The target is a YbjN domain-containing protein from Corynebacterium. Its site spans a helical face, neighbouring strands and loops, and an acidic tail at the end of the sequence.

Target sequence: MTDSEPTAVTLDRVAEIFQAEKLEYIPEEEGLLRTGFPNAAVSLVIEGDYLLFDAAWRGTPPSGDAPIILGAVNEWNLTQMMPSLSFSEITEGSLNLRAHRGLYIGHGATRNQIGAFVMSAIENTRSCFHWLETQFPQYVTWEEAE

Starting antibody Fv: VH: QVQLQESGPGLVKPSETLSLTCTVSGFSVSKYALHWVRQAPGKGLEWLGVILWNGSKSYNTPFTSRLTISVDTSKNQFSLKLSSVTAADTAVYYCARDKTTVIAHWGQGTLVTVSS VL: EIVLTQSPDFQSVTPKEKVTITCRASQSVSEYLHWYQQKPDQSPKLLIKHATTLESGIPSRFSGSGSGTDFTLTINSLEAEDAATYYCQQDLTLLNTFGQGTKLEIK

Backbone model:
């Protein structure tokens, strides 16, 4: 049974999950796979013994709003098991919010383990960013006024 | 105001490529998720595909080998190409845009007939 | 591919009655299920987003419920203008699907 034996995890095996699920993706430089949603940029990378799922929320709150953003980040992380939410300042006085999930792969993973990780990370992250957008519609700045 | 308008030939011969353009106003094509959806006469809605602001795409499974969606930011347009058409591709074709991830703004639709 | 199956395909209805349309997904879509109305010769119109949230400008007689695999659109007191075809649509991933549609006609 091909799915019952853990084997080494590679980004090619992650890409096979994307192909099987009919998900579009863009291979980048070695060690990185990118995809996205209308409100997020998603990266998957292998670092050390982890497959990392990282999603950058598309909103760019101003740095002056950091106390409000910290409150939301803390609320999410205290009340939700996953994803982990964090923020950092970027160069133009704006904040970047990111959602994080990781899968330990030090002993390899089965195809089902990789698939379950990717699909749950997508679902969890979409819920997190939907929550942000309901809390902070003013930060949906990429959309133009109607 | 947000507006989308499909344009292109109303008649396409079998085996040729169906090519449509969506011209938009009130928003930039570079900022939104942009969809194509079709509806055969008397039938339901069939989602064809989407292109995101960052270039990521998704096509409905039956169309992955025949469909191309592209964006022209200089003209504020996006387009559909469907190769090797047959009579089964006769439909009203809609372009559409998201609002906070969900398809919300639709063009009027344009009928394309595939016939000799 | 996630398949959405609507029920019924067709329903003849009387004004002021309560109408219920269901949508069943072949696998969980969480809350990423949306409802559209399409009148003859018109483009589809978004009614309900994320299973339960009424879109701005949509009358309050429309409501949505459900999560996961089983979803319901309800029209609590049908009006003549509600004669239309109704579609559910999922967007859990980038790959979207529509249900086959439910046509409502006035008796």
């Amino acid at each position: 049974m091909t799915d019952s034996e853990p084997t080494a995890v590679t980004l090619d095996r992650v890409a096979e999950i994307f192909q099987a699920e009919k998900l579009e993706y863009i291979p980048e430089e070695e060690g990185l796979l990118r995809t996205g949603f209308p409100n997020a940029a998603v990266s998957l990378v292998i670092e050390g013994d982890y497959l990392l799922f990282d999603a950058a929320w598309r909103g760019t709150p101003p740095s002056g709003d950091a106390p409000i953003i910290l409150g939301a980040v803390n609320e999410w992380n205290l009340t939700q098991m996953m994803p982990s939410l964090s923020f950092s300042e970027i160069t133009e006085g704006s904040l970047n919010l990111r959602a994080h999930r990781g899968l330990y792969i030090g002993h390899g993973a089965t195809r089902n383990q990789i698939g379950a990780f990717v699909m749950s990370a997508i679902e969890n992250t979409r819920s997190c960013f939907h929550w942000l957008e309901t809390q902070f519609p003013q930060y949906v700045t990429w959309e133009e006024a109607e | 105001q947000v507006q989308l308008q499909e344009s292109g030939p109303g008649l396409v011969k079998p085996s040729e490529t169906l090519s449509l353009t969506c011209t938009v106003s009130g928003f930039s094509v570079s900022k939104y998720a942009l969809h194509w959806v079709r509806q055969a006469p008397g039938k339901g809605l069939e989602w064809l595909g989407v292109i995101l602001w960052n270039g990521s795409k998704s096509y409905n499974t039956p169309f992955t080998s025949r469909l191309t969606i592209s964006v022209d930011t200089s003209k504020n347009q996006f387009s559909l190409k469907l190769s090797s058409v047959t009579a089964a591709d006769t439909a009203v074709y809609y372009c559409a845009r998201d609002k906070t991830t969900v398809i919300a703004h639709w063009g009027q639709g344009t009928l394309v007939t595939v016939s000799s | 591919e996630i398949v959405l199956t609507q029920s019924p395909d067709f329903q003849s209805v009387t004004p002021k009655e309560k109408v219920t349309i269901t949508c069943r997904a072949s696998q969980s879509v969480s809350e990423y299920l949306h409802w559209y109305q399409q009148k003859p010769d018109q483009s589809p119109k978004l009614l309900i987003k994320h299973a339960t949230t009424l879109e701005s400008g949509i009358p309050s007689r429309f409501s949505g419920s459900g999560s996961g695999t089983d979803f319901t659109l309800t029209i609590n007191s049908l009006e003549a203008e509600d004669a239309a075809t109704y579609y559910c649509q999922q967007d859990l991933t980038l790959l979207n699907t529509f249900g086959q549609g439910t046509k409502l006609e006035i008796k």

HC and LC mark the binder's heavy and light chains, and residues without a chain label belong to the target. Numbering runs sequentially along each chain, not by an antibody scheme. Structures and outcomes alike were computed rather than measured, with each variant judged on its predicted interface. The baseline means the best design up to that point.

## HC K31N and Y32F

With HC K31N and HC Y32F, the variant was predicted to bind far worse than the start, which remained the baseline. HC Lys31 had formed a salt bridge with Glu144, while HC Tyr32 lay against Glu143 and hydrogen-bonded to the Glu144 backbone. The variant could not be placed reliably, and neither edit can be blamed alone.

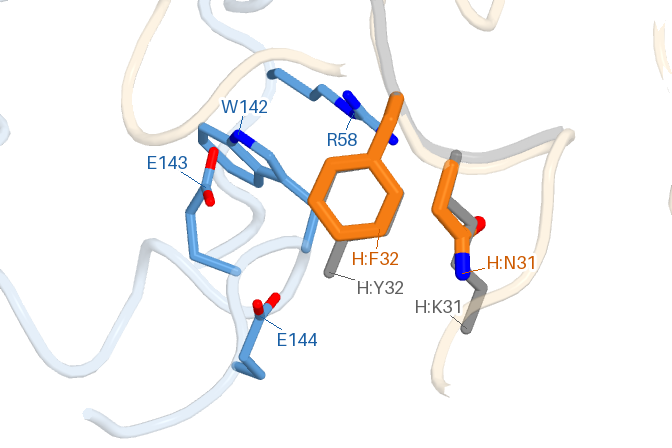
HC K31N and Y32F near Arg58, Glu143 and Glu144, with old side chains gray, new ones orange and target residues blue. Only one of the repeated predictions is pictured each time, with dashes for its possible hydrogen bonds; the text goes by what most predictions agree on, which may be fewer bonds.

## HC W53Y

HC W53Y outperformed the start in silico and became the baseline. Tyrosine kept the tryptophan's contacts with Pro38 and Arg58 but gave up hydrogen bonds to the backbone of Phe37 and Pro38, so the contacts don't explain the gain.

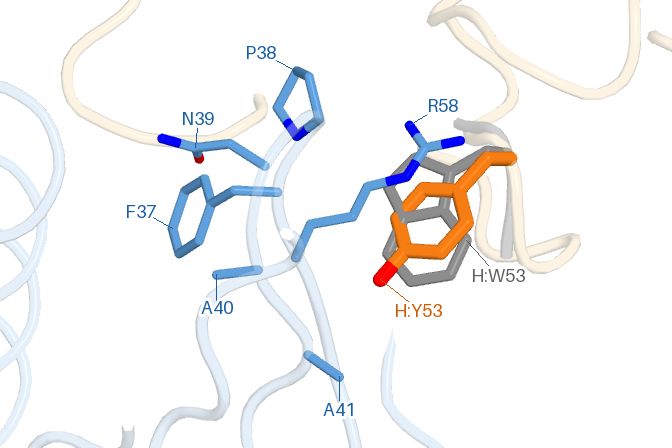
HC W53Y beside Phe37, Pro38 and Arg58.

## HC S56I and LC Y32E

Combining HC S56I with LC Y32E was superior by the score, and both were carried forward. HC Ser56 had no stable partner, whereas isoleucine reached Glu24 and Thr35. LC Glu32 traded the tyrosine's hydrogen bonds to the Arg126 and Ser127 backbone for an Arg126 salt bridge and a His130 hydrogen bond. Added packing, charge pairing or both may have helped.

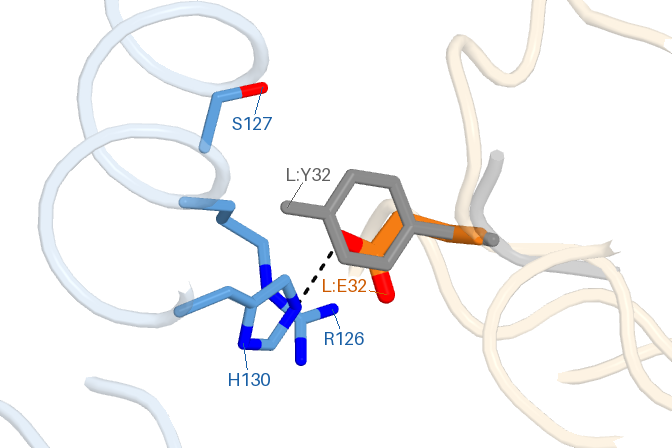
LC Y32E beside Arg126, Ser127 and His130.

## HC S30K and Y53L

HC S30K plus HC Y53L underperformed in silico and was dropped. HC Ser30 had only grazed Arg58, and lysine found no lasting contact. HC Leu53 touched Pro38 instead of Arg58. Losing an aromatic face against arginine may have mattered, though the edits weren't separated.

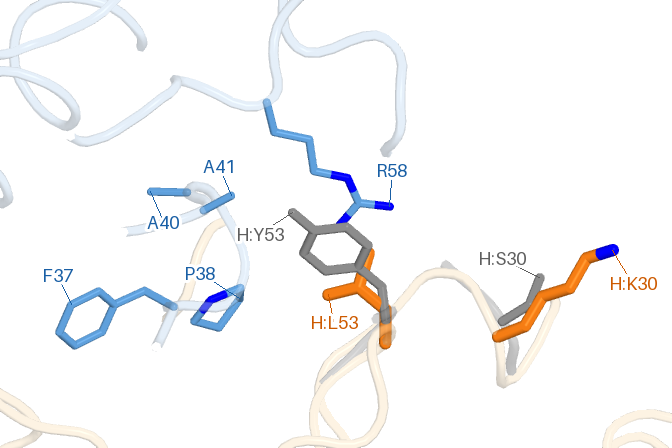
HC S30K and Y53L near Pro38 and Arg58.

## LC L94F

The LC L94F variant was predicted to bind worse, so leucine stayed. Phenylalanine retained the contacts with Gly36 and Phe37 and added Thr35, but LC Ser28 lost its hydrogen bond to Glu123. Perhaps the bulkier ring nudged the light chain out of position.

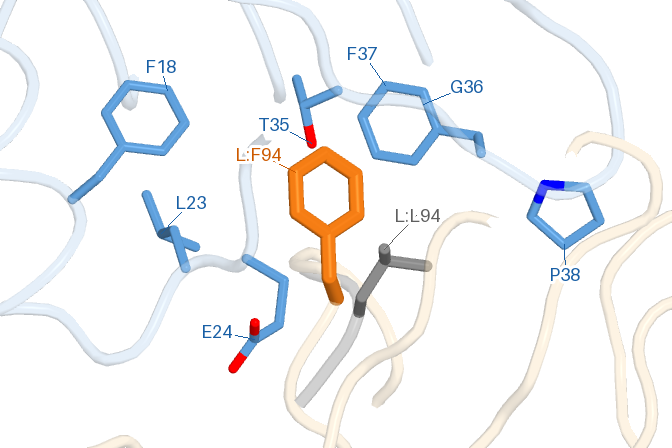
LC L94F against Thr35, Gly36 and Phe37.

## HC Y53D

HC Y53D was inferior by the score and was not kept. Aspartate made a salt bridge with Arg58, where tyrosine had simply packed, and the bond from LC Ser28 to Glu123 disappeared. Burying a charge costs hydration, which the new pairing may not have repaid.

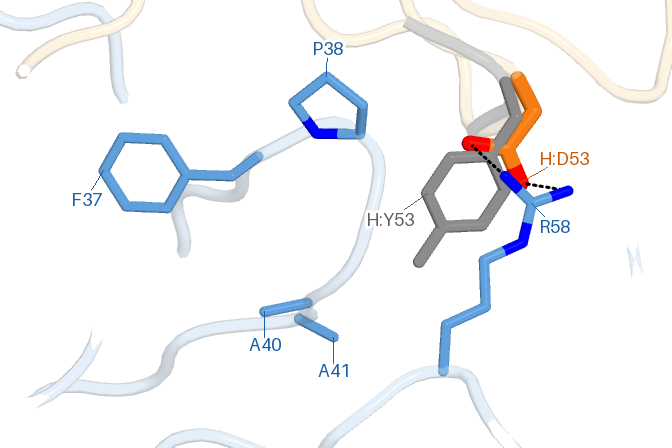
HC Y53D near Pro38 and Arg58.

## HC F27H and K31W

Together, HC F27H and HC K31W underperformed badly in silico and were discarded. HC His27 rested on Glu144, which phenylalanine had only brushed. HC Trp31 kept its backbone hydrogen bond to Arg58 but lost the lysine's packing and salt bridge with Glu144. HC Val2 also left Glu146, suggesting a disturbed fit along the tail.

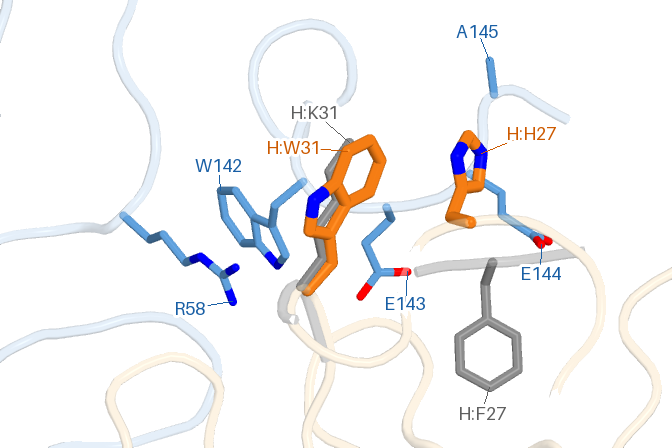
HC F27H and K31W near Arg58 and Glu144.

## LC E32G

LC E32G left predicted binding about the same, and the baseline stood. Glycine gave up the glutamate's contacts with Arg126 and His130, while LC Glu31 gained a hydrogen bond to Ser127. The salt bridge thus looked dispensable, hinting that HC S56I mattered more in the earlier pair.

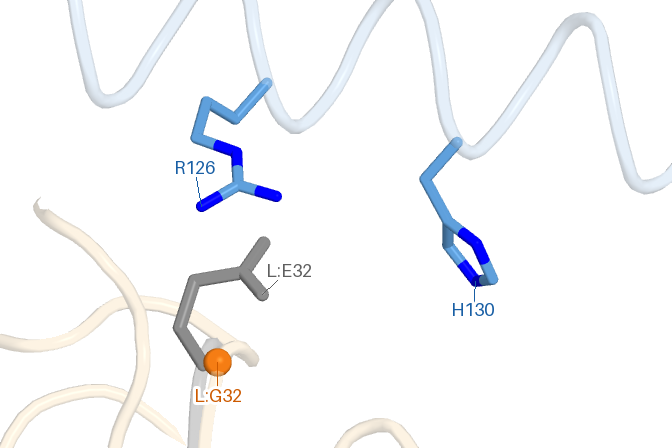
LC E32G beside Arg126 and His130.

## HC A33D and LC L92F

The variant carrying HC A33D and LC L92F was far inferior by the score and was set aside. HC Ala33 had sat against Pro38, and LC Leu92 against Ile122 and Glu123. No dependable binding geometry emerged, so a charge beside proline or crowding at the helix are only possible causes.

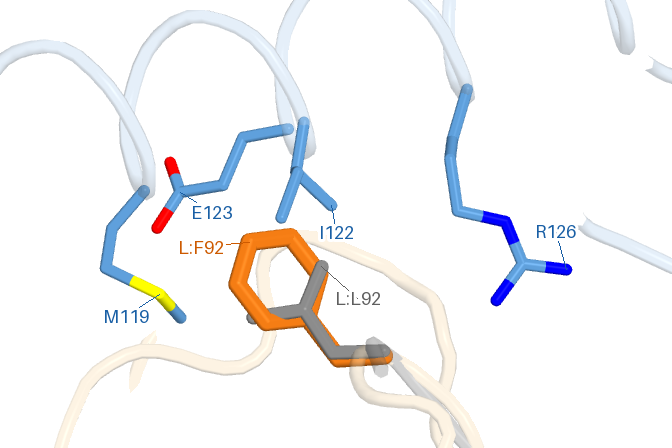
LC L92F, overlaid on the baseline's pose, near Ile122, Glu123 and Arg126.

## HC K57T and K99R

HC K57T with HC K99R scored level with the baseline, and neither was adopted. HC Thr57, like the lysine, hardly reached Glu24. HC Arg99 turned a glancing contact with Glu146 into a salt bridge, while LC Leu92 lost touch with Ile122.

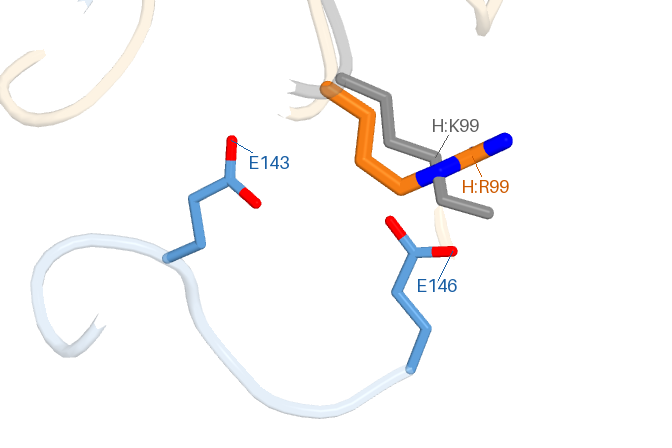
HC K99R near Glu143 and Glu146.

## HC K31A

HC K31A made no appreciable difference in silico, so lysine remained. Alanine preserved the backbone hydrogen bond to Arg58 but lost the Glu144 packing and salt bridge. Losing that bridge alone therefore probably did not cause the steep drops in the earlier pairs involving this position.

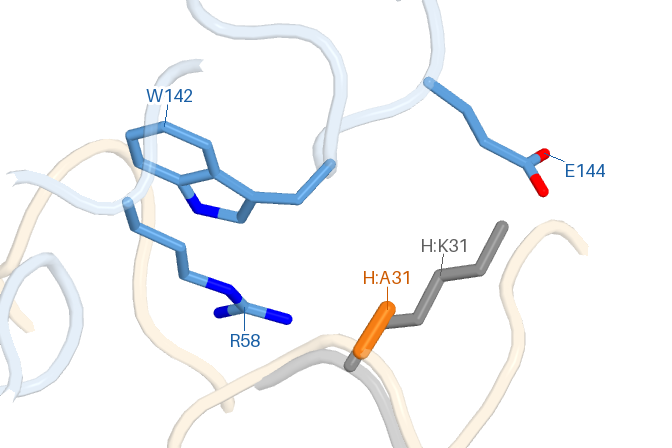
HC K31A near Arg58, Trp142 and Glu144.

## LC E32W

LC E32W roughly tied the baseline by the score and was not retained. Tryptophan still lay against Arg126 and His130, without the glutamate's polar bonds. With acidic, tiny and bulky residues faring alike, this position appeared permissive.

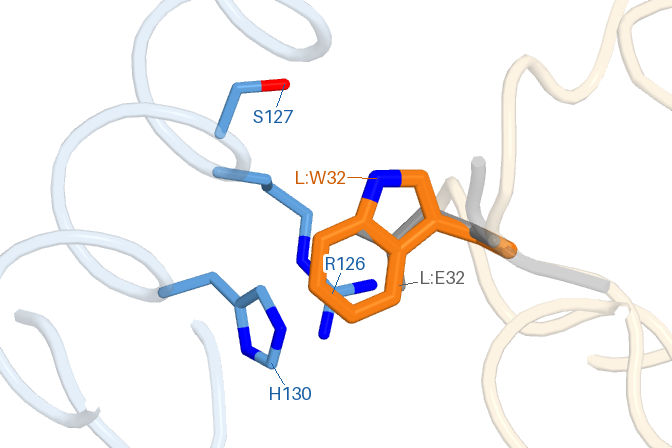
LC E32W beside Arg126, Ser127 and His130.

## HC K57N and LC L92D

Predicted binding was far worse with HC K57N and LC L92D, and both were dropped. HC Lys57 had scarcely met Glu24, whereas LC Leu92 had nestled against Ile122 and Glu123. Aspartate would remove hydrophobic surface and put an acid beside Glu123, a plausible cause, but the edits came together and the modelled placement was unreliable.

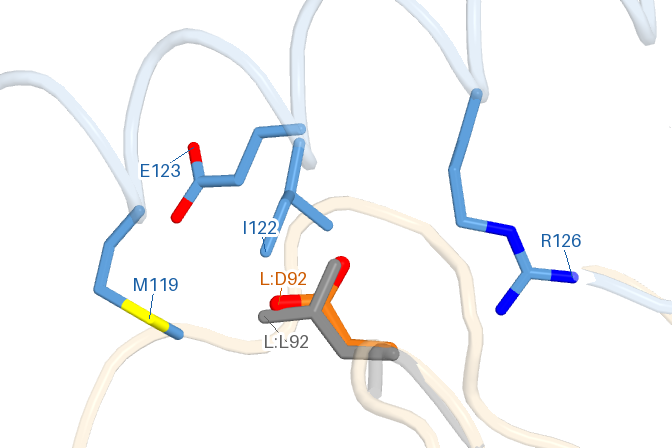
LC L92D, overlaid on the baseline's pose, near Ile122, Glu123 and Arg126.

## HC S28R

HC S28R was neutral in silico, leaving the baseline in place. The hydrogen bond to Glu144 came from this residue's backbone and survived the swap. Nearby, HC Tyr32 gained a hydrogen bond to Glu144 as HC Lys31 lost its salt bridge.

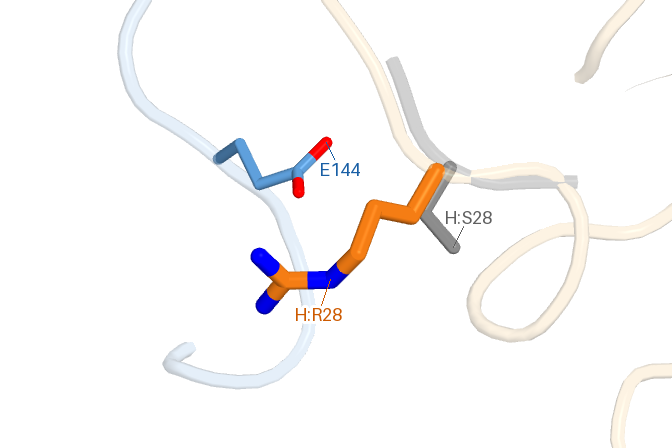
HC S28R beside Glu144.

## HC L52F

HC L52F underperformed by a wide margin in silico and was rejected. Phenylalanine contacted Gly36, Phe37 and Pro38 just as leucine had, and little changed elsewhere. The contacts don't account for so large a drop, though a rigid ring may fit this surface poorly.

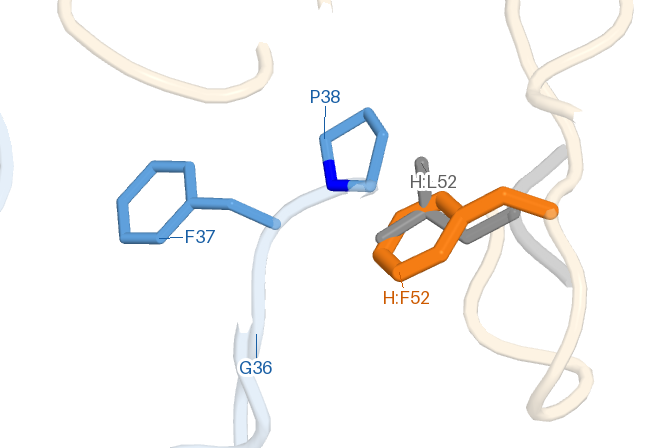
HC L52F against Gly36, Phe37 and Pro38.

## HC Y53W and LC E32F

With HC Y53W and LC E32F, the variant was predicted to bind better and became the baseline. HC Trp53 covered Pro38, Ala40 and Ala41 as well as the tyrosine's partner, Arg58. LC Phe32 gave up the glutamate's polar bonds and lay across Arg126, Ser127 and His130, while LC Glu31 gained hydrogen bonds to the latter two. Broader packing may explain the gain, but neither edit was isolated, and tyrosine had earlier outscored tryptophan at HC position 53.

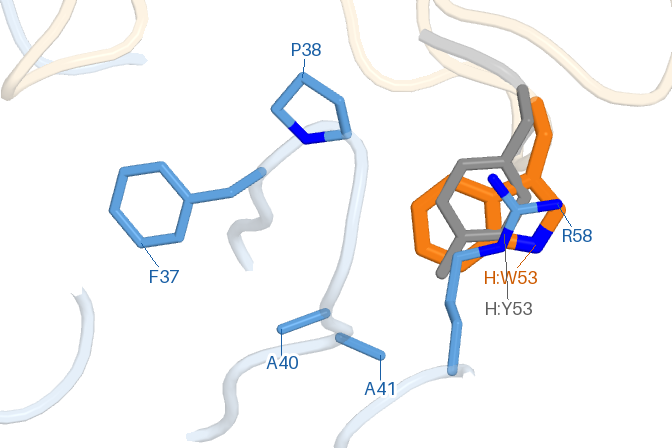
HC Y53W beside Pro38, Ala40, Ala41 and Arg58.

## LC S30D

LC S30D was about equal by the score and was not taken up. Aspartate replaced the serine's hydrogen bond to Glu123 with a close approach of like charges, and LC Ser28 also lost its bond there. The contacts don't explain why this was tolerated.

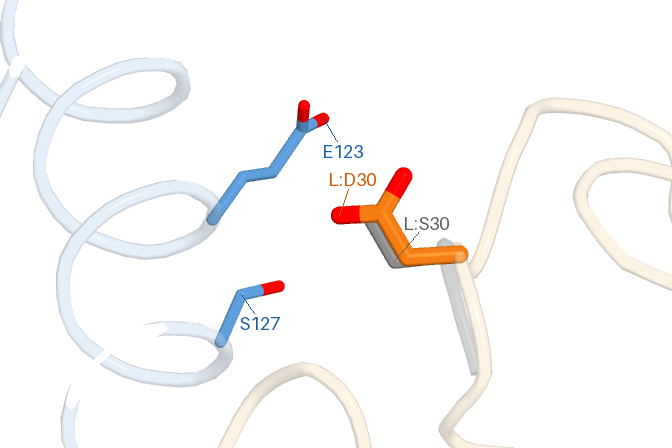
LC S30D near Glu123 and Ser127.

## The best design and what the predictions favor

The best design was the HC Y53W and LC E32F variant: VH: QVQLQESGPGLVKPSETLSLTCTVSGFSVSKYALHWVRQAPGKGLEWLGVILWNGIKSYNTPFTSRLTISVDTSKNQFSLKLSSVTAADTAVYYCARDKTTVIAHWGQGTLVTVSS VL: EIVLTQSPDFQSVTPKEKVTITCRASQSVSEFLHWYQQKPDQSPKLLIKHATTLESGIPSRFSGSGSGTDFTLTINSLEAEDAATYYCQQDLTLLNTFGQGTKLEIK

It was predicted to bind far better than the start, with a confidently modelled interface. Because HC position 53 returned to tryptophan, the net edits were just HC S56I and LC Y32F.

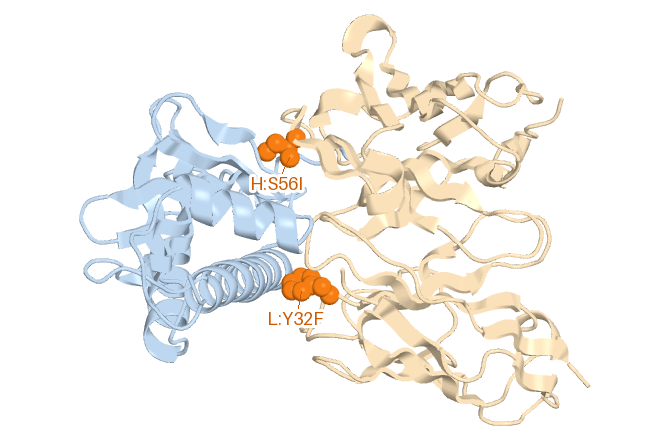
The final complex, with the target pale blue, the binder pale orange, and the HC S56I and LC Y32F side chains as orange spheres.

The predictions favor well-fitted hydrophobic packing around the target's Thr35 to Pro38 stretch: HC Ile56 on the strands, leucine over phenylalanine at HC 52 and LC 94, and an aromatic residue at HC 53 against Arg58. On the helix, the best design used LC Phe32, although that position tolerated very different side chains. Small HC Ala33 and aliphatic LC Leu92 look worth preserving, as do aromatic HC Phe27 and HC Tyr32 by the acidic tail, though that evidence came only from paired edits.

The predictions give little reason to chase salt bridges, since those at HC 31 and LC 32 could be removed without clear cost and adding one at HC 53 went with a worse outcome. They argue for avoiding extra bulk at the contacting leucines and for keeping acidic side chains out of the hydrophobic patches around Pro38 and Ile122.